# Side-chain replacements in a minibinder against Cu-Zn superoxide dismutase

The target is Cu-Zn superoxide dismutase: SITIKHLCSKIDADKPQVTGQVLFRQSYSYGRLEALFYLDGFPLDNNQSSRAIHIHELGDLSNGCDSTGGHYNPFRVNHPRHPGDFGNFLPKEGKIRKYKTNLFATIFGPYSIMGRSVVIHEQEDDMGKGNNKASLENGNAGKRLACCVIGISNKNLPKCQLQPGQHKATQAVLLPTKIYG

The starting minibinder is: GEKDDDFAFESEDVLGEMVFKKVSAKKIVKQVRKFVKKLKDDDEFYMFVIRMYYRLVGETKDEELKRKVYKALKEEAEKLGEKQLVGIAERLLQ

Modelled complex:
């Protein structure tokens, strides 16, 4: 099926308009997954805290970020041990500029994150150290500020593109059948 | 730390290359057990094991190799009392 991209920030007009992209690279199946987080539009308040970023199971944006499901958890383990539990990112001047080379997720094989979603949360991830069940499921990271579907980009890199100002995706992304690699 | 993450990636690169070069299952299992002995704590063991299950599914269609590696990882998880990892290995061995 065709995955509809781009659009949770427009559904909640009183939320920050987080924009930008997350680019992924992995040269071969046994290689390291790298990611570049290039995000803008975070609030500039004086009590700025870190924001959680996770991979969610579904690239389904039919109900904004709420339709993306929970954390991608193919091994049925507790948070923060999911492949997409990327942890906390501290915006500086409303921006996240972070390059990571030690991510556990993969873009190859049956556990690939292609076609799933990146979700940026309102709150900090408690890293499984909260005193409740939700901590072991999602880190109590709160509402989903923005999300995007991970697809093939025109630079031949998987990416998750956040677009400002659109109510719904206007572009379908077809994933190659051989990305399982 | 970041250096601990590099060890996990480095060990996976070695094992992935051994699978790619079709090194014998016996040698691969021996190397897996050798890496397991170097791990400092349960979290490092967990991450190593998950990445090996994960990597081997995506790396090879050699079902006999997979079974031997998964069995070895199950045995190491049993020694450490890691019930979640034992359960994962059991599901993969079915």
């Amino acid at each position: 099926s065709i995955t509809i991209k781009h659009l949770c920030s427009k559904i909640d007009a009183d939320k920050p308009q987080v924009t930008g992209q997350v680019l992924f690279r992995q040269s071969y199946s046994y290689g390291r997954l790298e990611a570049l987080f290039y995000l803008d539009g975070f609030p500039l308040d004086n009590n700025q805290s870190s924001r959680a970023i996770h991979i969610h199971e579904l690239g389904d944006l039919s109900n904004g970020c709420d339709s993306t499901g929970g954390h991608y958890n193919p091994f049925r383990v507790n948070h923060p041990r999911h492949p997409g539990d990327f942890g906390n990112f501290l915006p500086k001047e409303g921006k996240i500029r972070k390059y990571k080379t030690n991510l556990f997720a993969t873009i190859f094989g049956p556990y690939s994150i292609m076609g799933r979603s990146v979700v940026i949360h309102e709150q900090e991830d408690d890293m499984g150290k909260g005193n409740n069940k939700a901590s072991l499921e999602n880190g109590n990271a709160g509402k989903r500020l923005a999300c995007c579907v991970i697809g093939i980009s025109n630079k031949n890199l998987p990416k998750c593109q956040l677009q400002p100002g659109q109510h719904k995706a206007t572009q379908a992304v077809l994933l190659p059948t051989k990305i399982y690699g | 730390g970041e250096k601990d993450d590099d060890f996990a990636f480095e060990s996976e690169d070695v094992l992935g290359e051994m699978v790619f070069k079709k090194v014998s299952a016996k040698k691969i299992v021996k190397q897996v057990r050798k890496f397991v002995k170097k791990l400092k704590d349960d979290d490092e063991f967990y991450m190593f094991v998950i990445r090996m299950y994960y990597r081997l599914v995506g790396e090879t269609k050699d079902e006999e190799l997979k079974r031997k590696v998964y069995k070895a990882l199950k045995e190491e998880a049993e020694k450490l009392g890691e019930k979640q990892l034992v359960g994962i290995a059991e599901r993969l061995l079915q």

All structures and outcomes here are computed rather than measured, with binding predicted from a model's assessment of the interface.

## Variant 1: R55→D

Binder R55, in helix 3, packs against target Y30. What happens with R55→D?

Predicted binding is reduced, so R55 stays. The model cannot place this variant reliably on the target. Aspartate is short and charged, and probably cannot cover the tyrosine ring as arginine's long stem can.

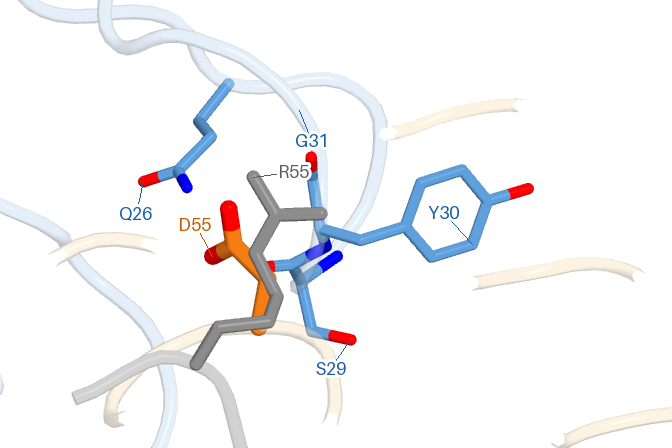
R55→D, with the old side chain in gray, the new one in orange, and target Q26, S29, Y30 and G31 in blue. In every panel, a dashed line is a polar contact in that particular model; the description keeps to bonds found in a majority of the models.

## Variant 2: Q84→N

Binder Q84, in helix 5, only grazes target V77, N78 and R81. How does Q84→N fare?

The replacement reduces predicted binding and is dropped. No dependable pose emerges. The shorter side chain may hold its amide too far from the target loop, but such faint contacts do not explain the result.

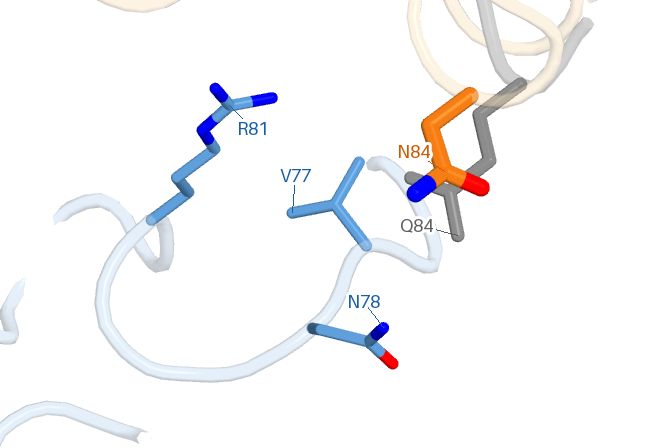
Q84→N beside target V77, N78 and R81.

## Variant 3: Y46→E

Binder Y46, in helix 3, rests against target V77 and R81. What does Y46→E do?

Predicted binding is reduced, and tyrosine is kept. The binder's placement becomes uncertain. Glutamate could in principle pair with target R81, but that apparently does not make up for losing the ring's packing surface.

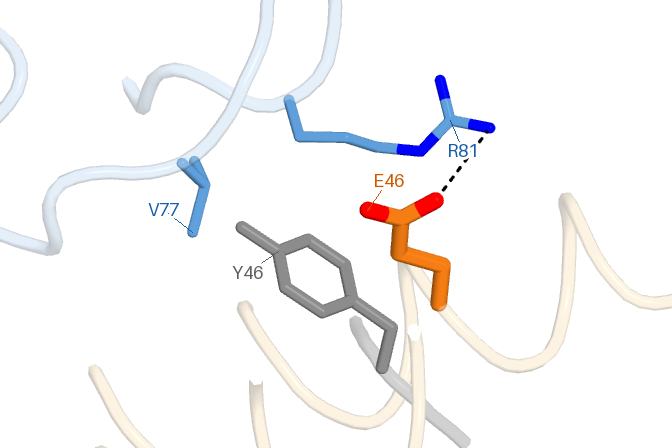
Y46→E beside target V77 and R81.

## Variant 4: Y46→V

With binder Y46 still against target V77 and R81, what follows from Y46→V?

Valine also leaves predicted binding reduced, so the start remains the best design so far. The model finds no convincing arrangement. Together, the two replacements suggest that this position needs tyrosine's reach and flat ring, which neither a negative charge nor a small nonpolar group supplies.

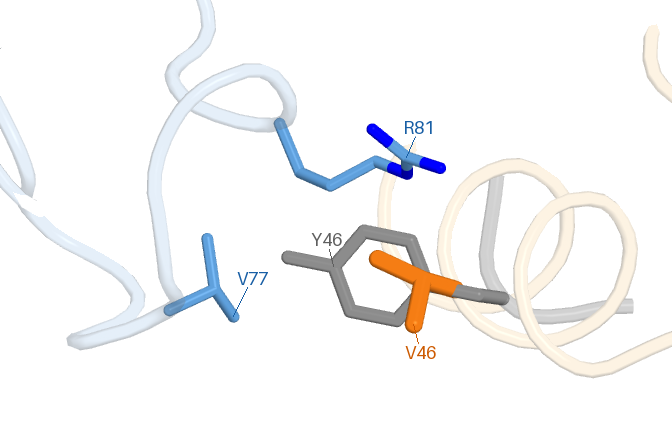
Y46→V with target V77 and R81.

## Variant 5: E10→L

Binder E10, in helix 1, makes only glancing contact with target R32. What is the effect of E10→L?

Predicted binding is essentially unchanged, and the replacement is not kept. Leucine finds no lasting partner, although binder Y46 gains packing against target F104. Position 10 seems to contribute little with either side chain.

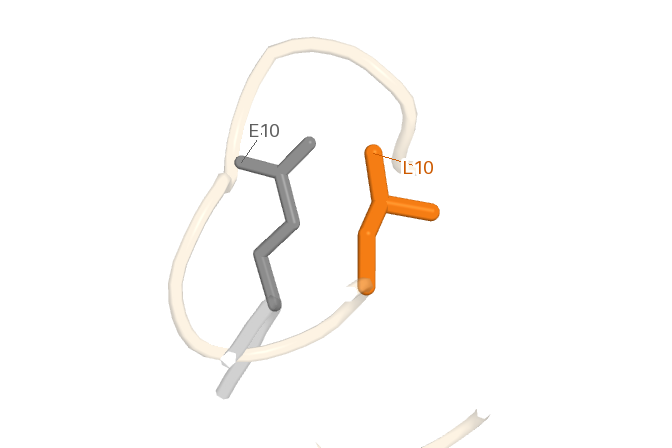
E10→L, with no target residue close enough to be drawn.

## Variant 6: F9→N

Binder F9, in helix 1, lies against target R32 and N102. How does F9→N compare?

Predicted binding is improved, making this the best design so far. N9 packs against target R32 and hydrogen-bonds to it, so the gain may come from giving arginine a polar partner. Elsewhere, binder Y53 gains packing with target Y111, while binder Y54 and V57 stop packing against target F104 and Y111, respectively.

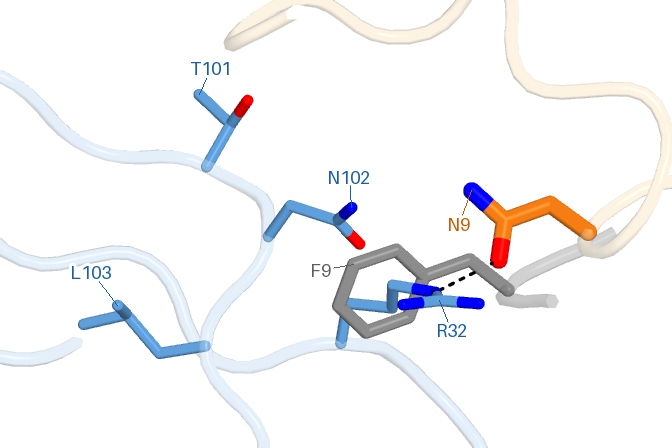
F9→N among target R32, T101, N102 and L103.

## Variant 7: E2→S and R55→P

Binder E2, in helix 1, has no consistent target contact, while R55 lies against target Y30. What comes of combining E2→S and R55→P?

Predicted binding is greatly reduced, and neither replacement is retained. The complex cannot be modelled with confidence. Proline lacks a backbone NH and may disrupt helix 3, making it the likelier cause, though the two replacements are not tested separately.

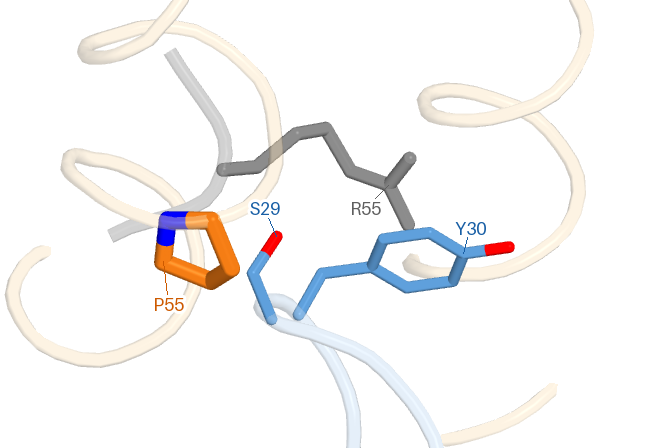
R55→P near target S29 and Y30, with the variant laid onto the earlier design's pose.

## Variant 8: R55→E

Binder R55 still contacts target Y30. Where does R55→E lead?

It leads to reduced predicted binding, and the F9→N design stands. There is no reliable pose to inspect. Since glutamate and the shorter aspartate both lose ground, a negative charge at this spot beside the ring is probably unfavorable.

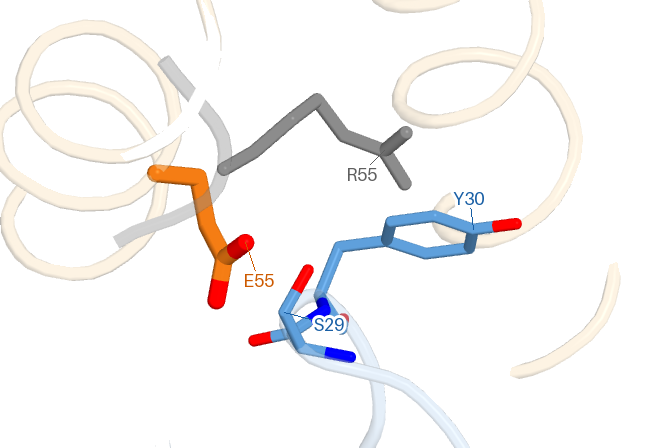
R55→E beside target S29 and Y30.

## Variant 9: Y54→I

Binder Y54, in helix 3, packs against target F75 and T106 and hydrogen-bonds to the backbone of target F104. What does Y54→I bring?

Predicted binding is reduced, so Y54 remains. The model no longer settles on a placement. Isoleucine is hydrophobic but has neither the ring nor the hydroxyl, so it likely cannot combine broad packing with that hydrogen bond.

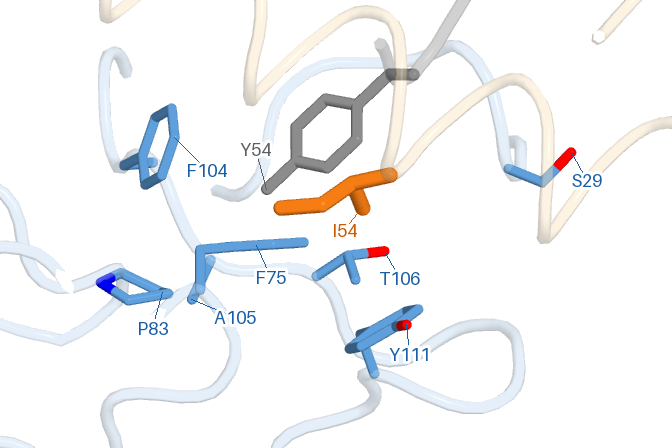
Y54→I among target S29, F75, P83, F104, A105, T106 and Y111.

## Variant 10: R55→L

How does the design respond when binder R55, resting on target Y30, undergoes R55→L?

Predicted binding is improved, and L55 is carried forward with N9. Leucine keeps the packing against target Y30, although binder Y54 loses its contact with target F75. Alongside the acidic replacements, this suggests that the target's ring prefers an uncharged, nonpolar partner here.

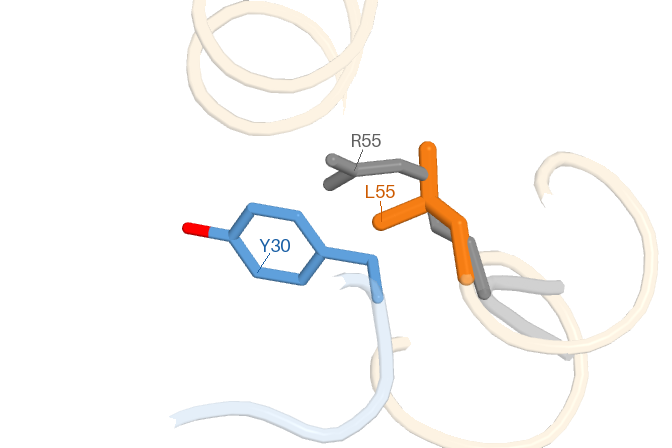
R55→L beside target Y30.

## Variant 11: L85→V

Binder L85, in helix 5, makes no sustained contact with the target. What results from L85→V?

The result is improved predicted binding, and V85 joins the best design so far. Valine only brushes target R81, while binder Y54 regains its packing against target F75. The effect may be indirect, perhaps through how the binder's helices settle together, since valine's own contact explains little.

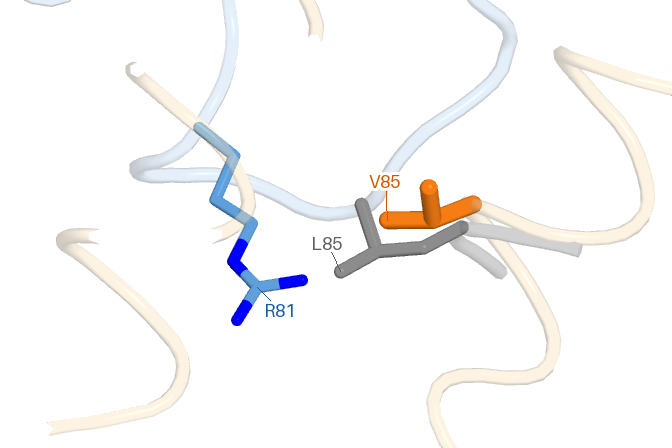
L85→V near target R81.

## Variant 12: E59→Q

Binder E59, in helix 3, hydrogen-bonds to target S29 and leans on target Y30. How does E59→Q turn out?

Predicted binding stays about the same, and E59 is retained. Glutamine keeps the packing but not the hydrogen bond. Binder E12 also loses contact with target Y30, as does binder V57 with target P110. Neither the charge nor the hydrogen bond at position 59 appears essential.

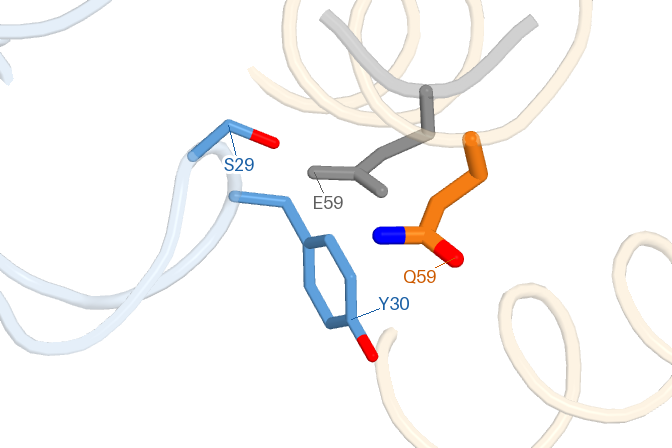
E59→Q with target S29 and Y30.

## Variant 13: R91→G

Binder R91, in helix 5, hydrogen-bonds to the backbone of target F75 and packs against target R76, bringing two positive charges close. What is the net effect of R91→G?

Predicted binding is reduced, so arginine stays. Glycine holds no steady contact, and binder Y54 loses both its packing with target F75 and its hydrogen bond to the backbone of target F104. Arginine's contacts seem to outweigh the repulsion, and glycine may also loosen the helix.

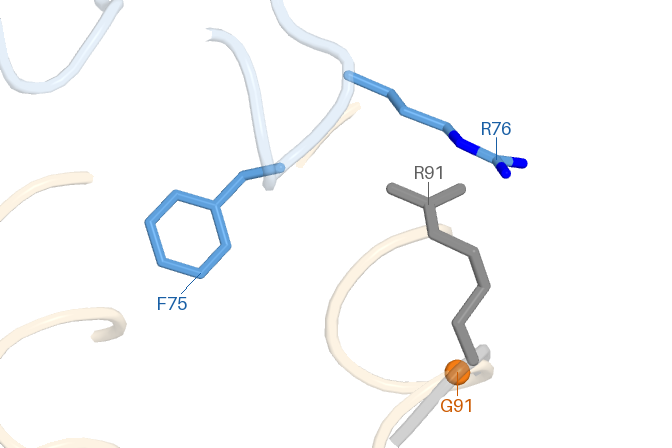
R91→G beside target F75 and R76.

## Variant 14: Y53→I

In the best design so far, binder Y53 in helix 3 has no stable target contact. What happens with Y53→I?

Predicted binding is greatly improved, and I53 is adopted. It packs against target F75 and Y111, while binder Y46 and I50 lose contact with target F104. A compact, branched hydrophobic side chain probably fits against these two rings better than the longer tyrosine does.

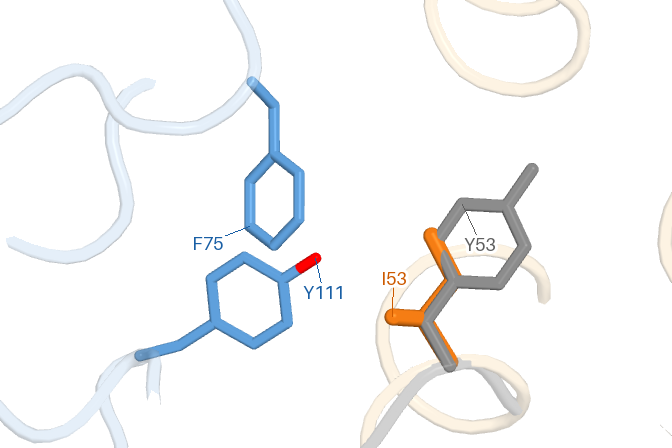
Y53→I with target F75 and Y111.

## Variant 15: N9→F and E12→V

In helix 1, binder N9 hydrogen-bonds to target R32, while binder E12 forms a salt bridge with that arginine and packs against target Y30. What do N9→F and E12→V do together?

The pair improves predicted binding, and both are kept. F9 packs against target G31 and R32, and V12 against target Y30. Binder D6 now makes a salt bridge with target R32, and binder D13 gains packing and a hydrogen bond with target Y28. Binder R51 stops packing against target F104 and R32, ending a close approach of like charges.

Helix 1 may have found a better seat overall. Neither replacement can take the credit alone, and because F9→N helps in variant 6, the preference at position 9 may depend on its surroundings.

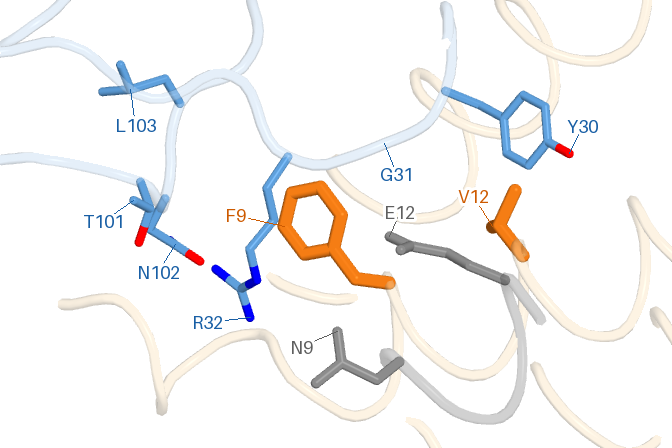
N9→F and E12→V among target Y30, G31, R32, T101, N102 and L103.

## The best design and what the target wants

Variant 15 is the best overall, with predicted binding greatly improved over the start and a confidently modelled interface. It carries E12→V, Y53→I, R55→L and L85→V, with position 9 back to phenylalanine.

Its sequence is: GEKDDDFAFESVDVLGEMVFKKVSAKKIVKQVRKFVKKLKDDDEFYMFVIRMIYLLVGETKDEELKRKVYKALKEEAEKLGEKQVVGIAERLLQ

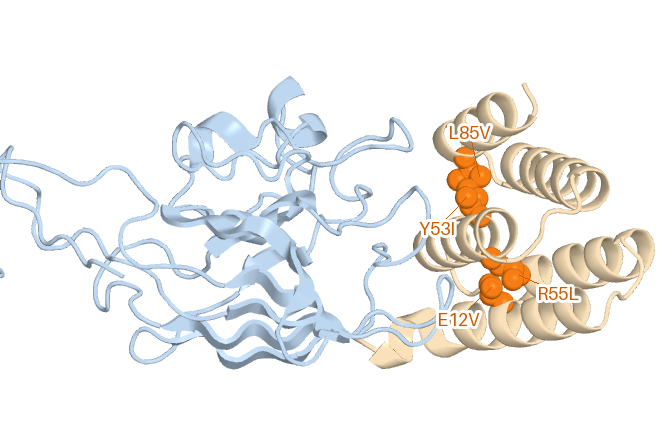
The whole final complex, with the target in pale blue, the binder in pale orange and the side chains that differ from the start as orange spheres.

The predictions favor a binder that lays helix 3 across the target's aromatic-rich loops. They prefer isoleucine at binder position 53 against target F75 and Y111, and leucine at binder position 55 against target Y30. Tyrosines are favored at binder positions 46 and 54, where they combine packing with hydrogen bonds to the target backbone.

On the flanks, the predictions favor keeping binder Q84 and R91 along the target loop from F75 to N78, with valine at binder position 85. In helix 1, they favor F9 and V12 as a pair against target Y30 to R32. Binder D6 pairs with target R32, and binder D43 and E82 with target R81, though no variant replaces these acids.

The predictions disfavor acidic residues at binder position 55, and probably proline there too. They also argue against giving up the rings at 46 and 54, shortening Q84, or placing glycine at 91.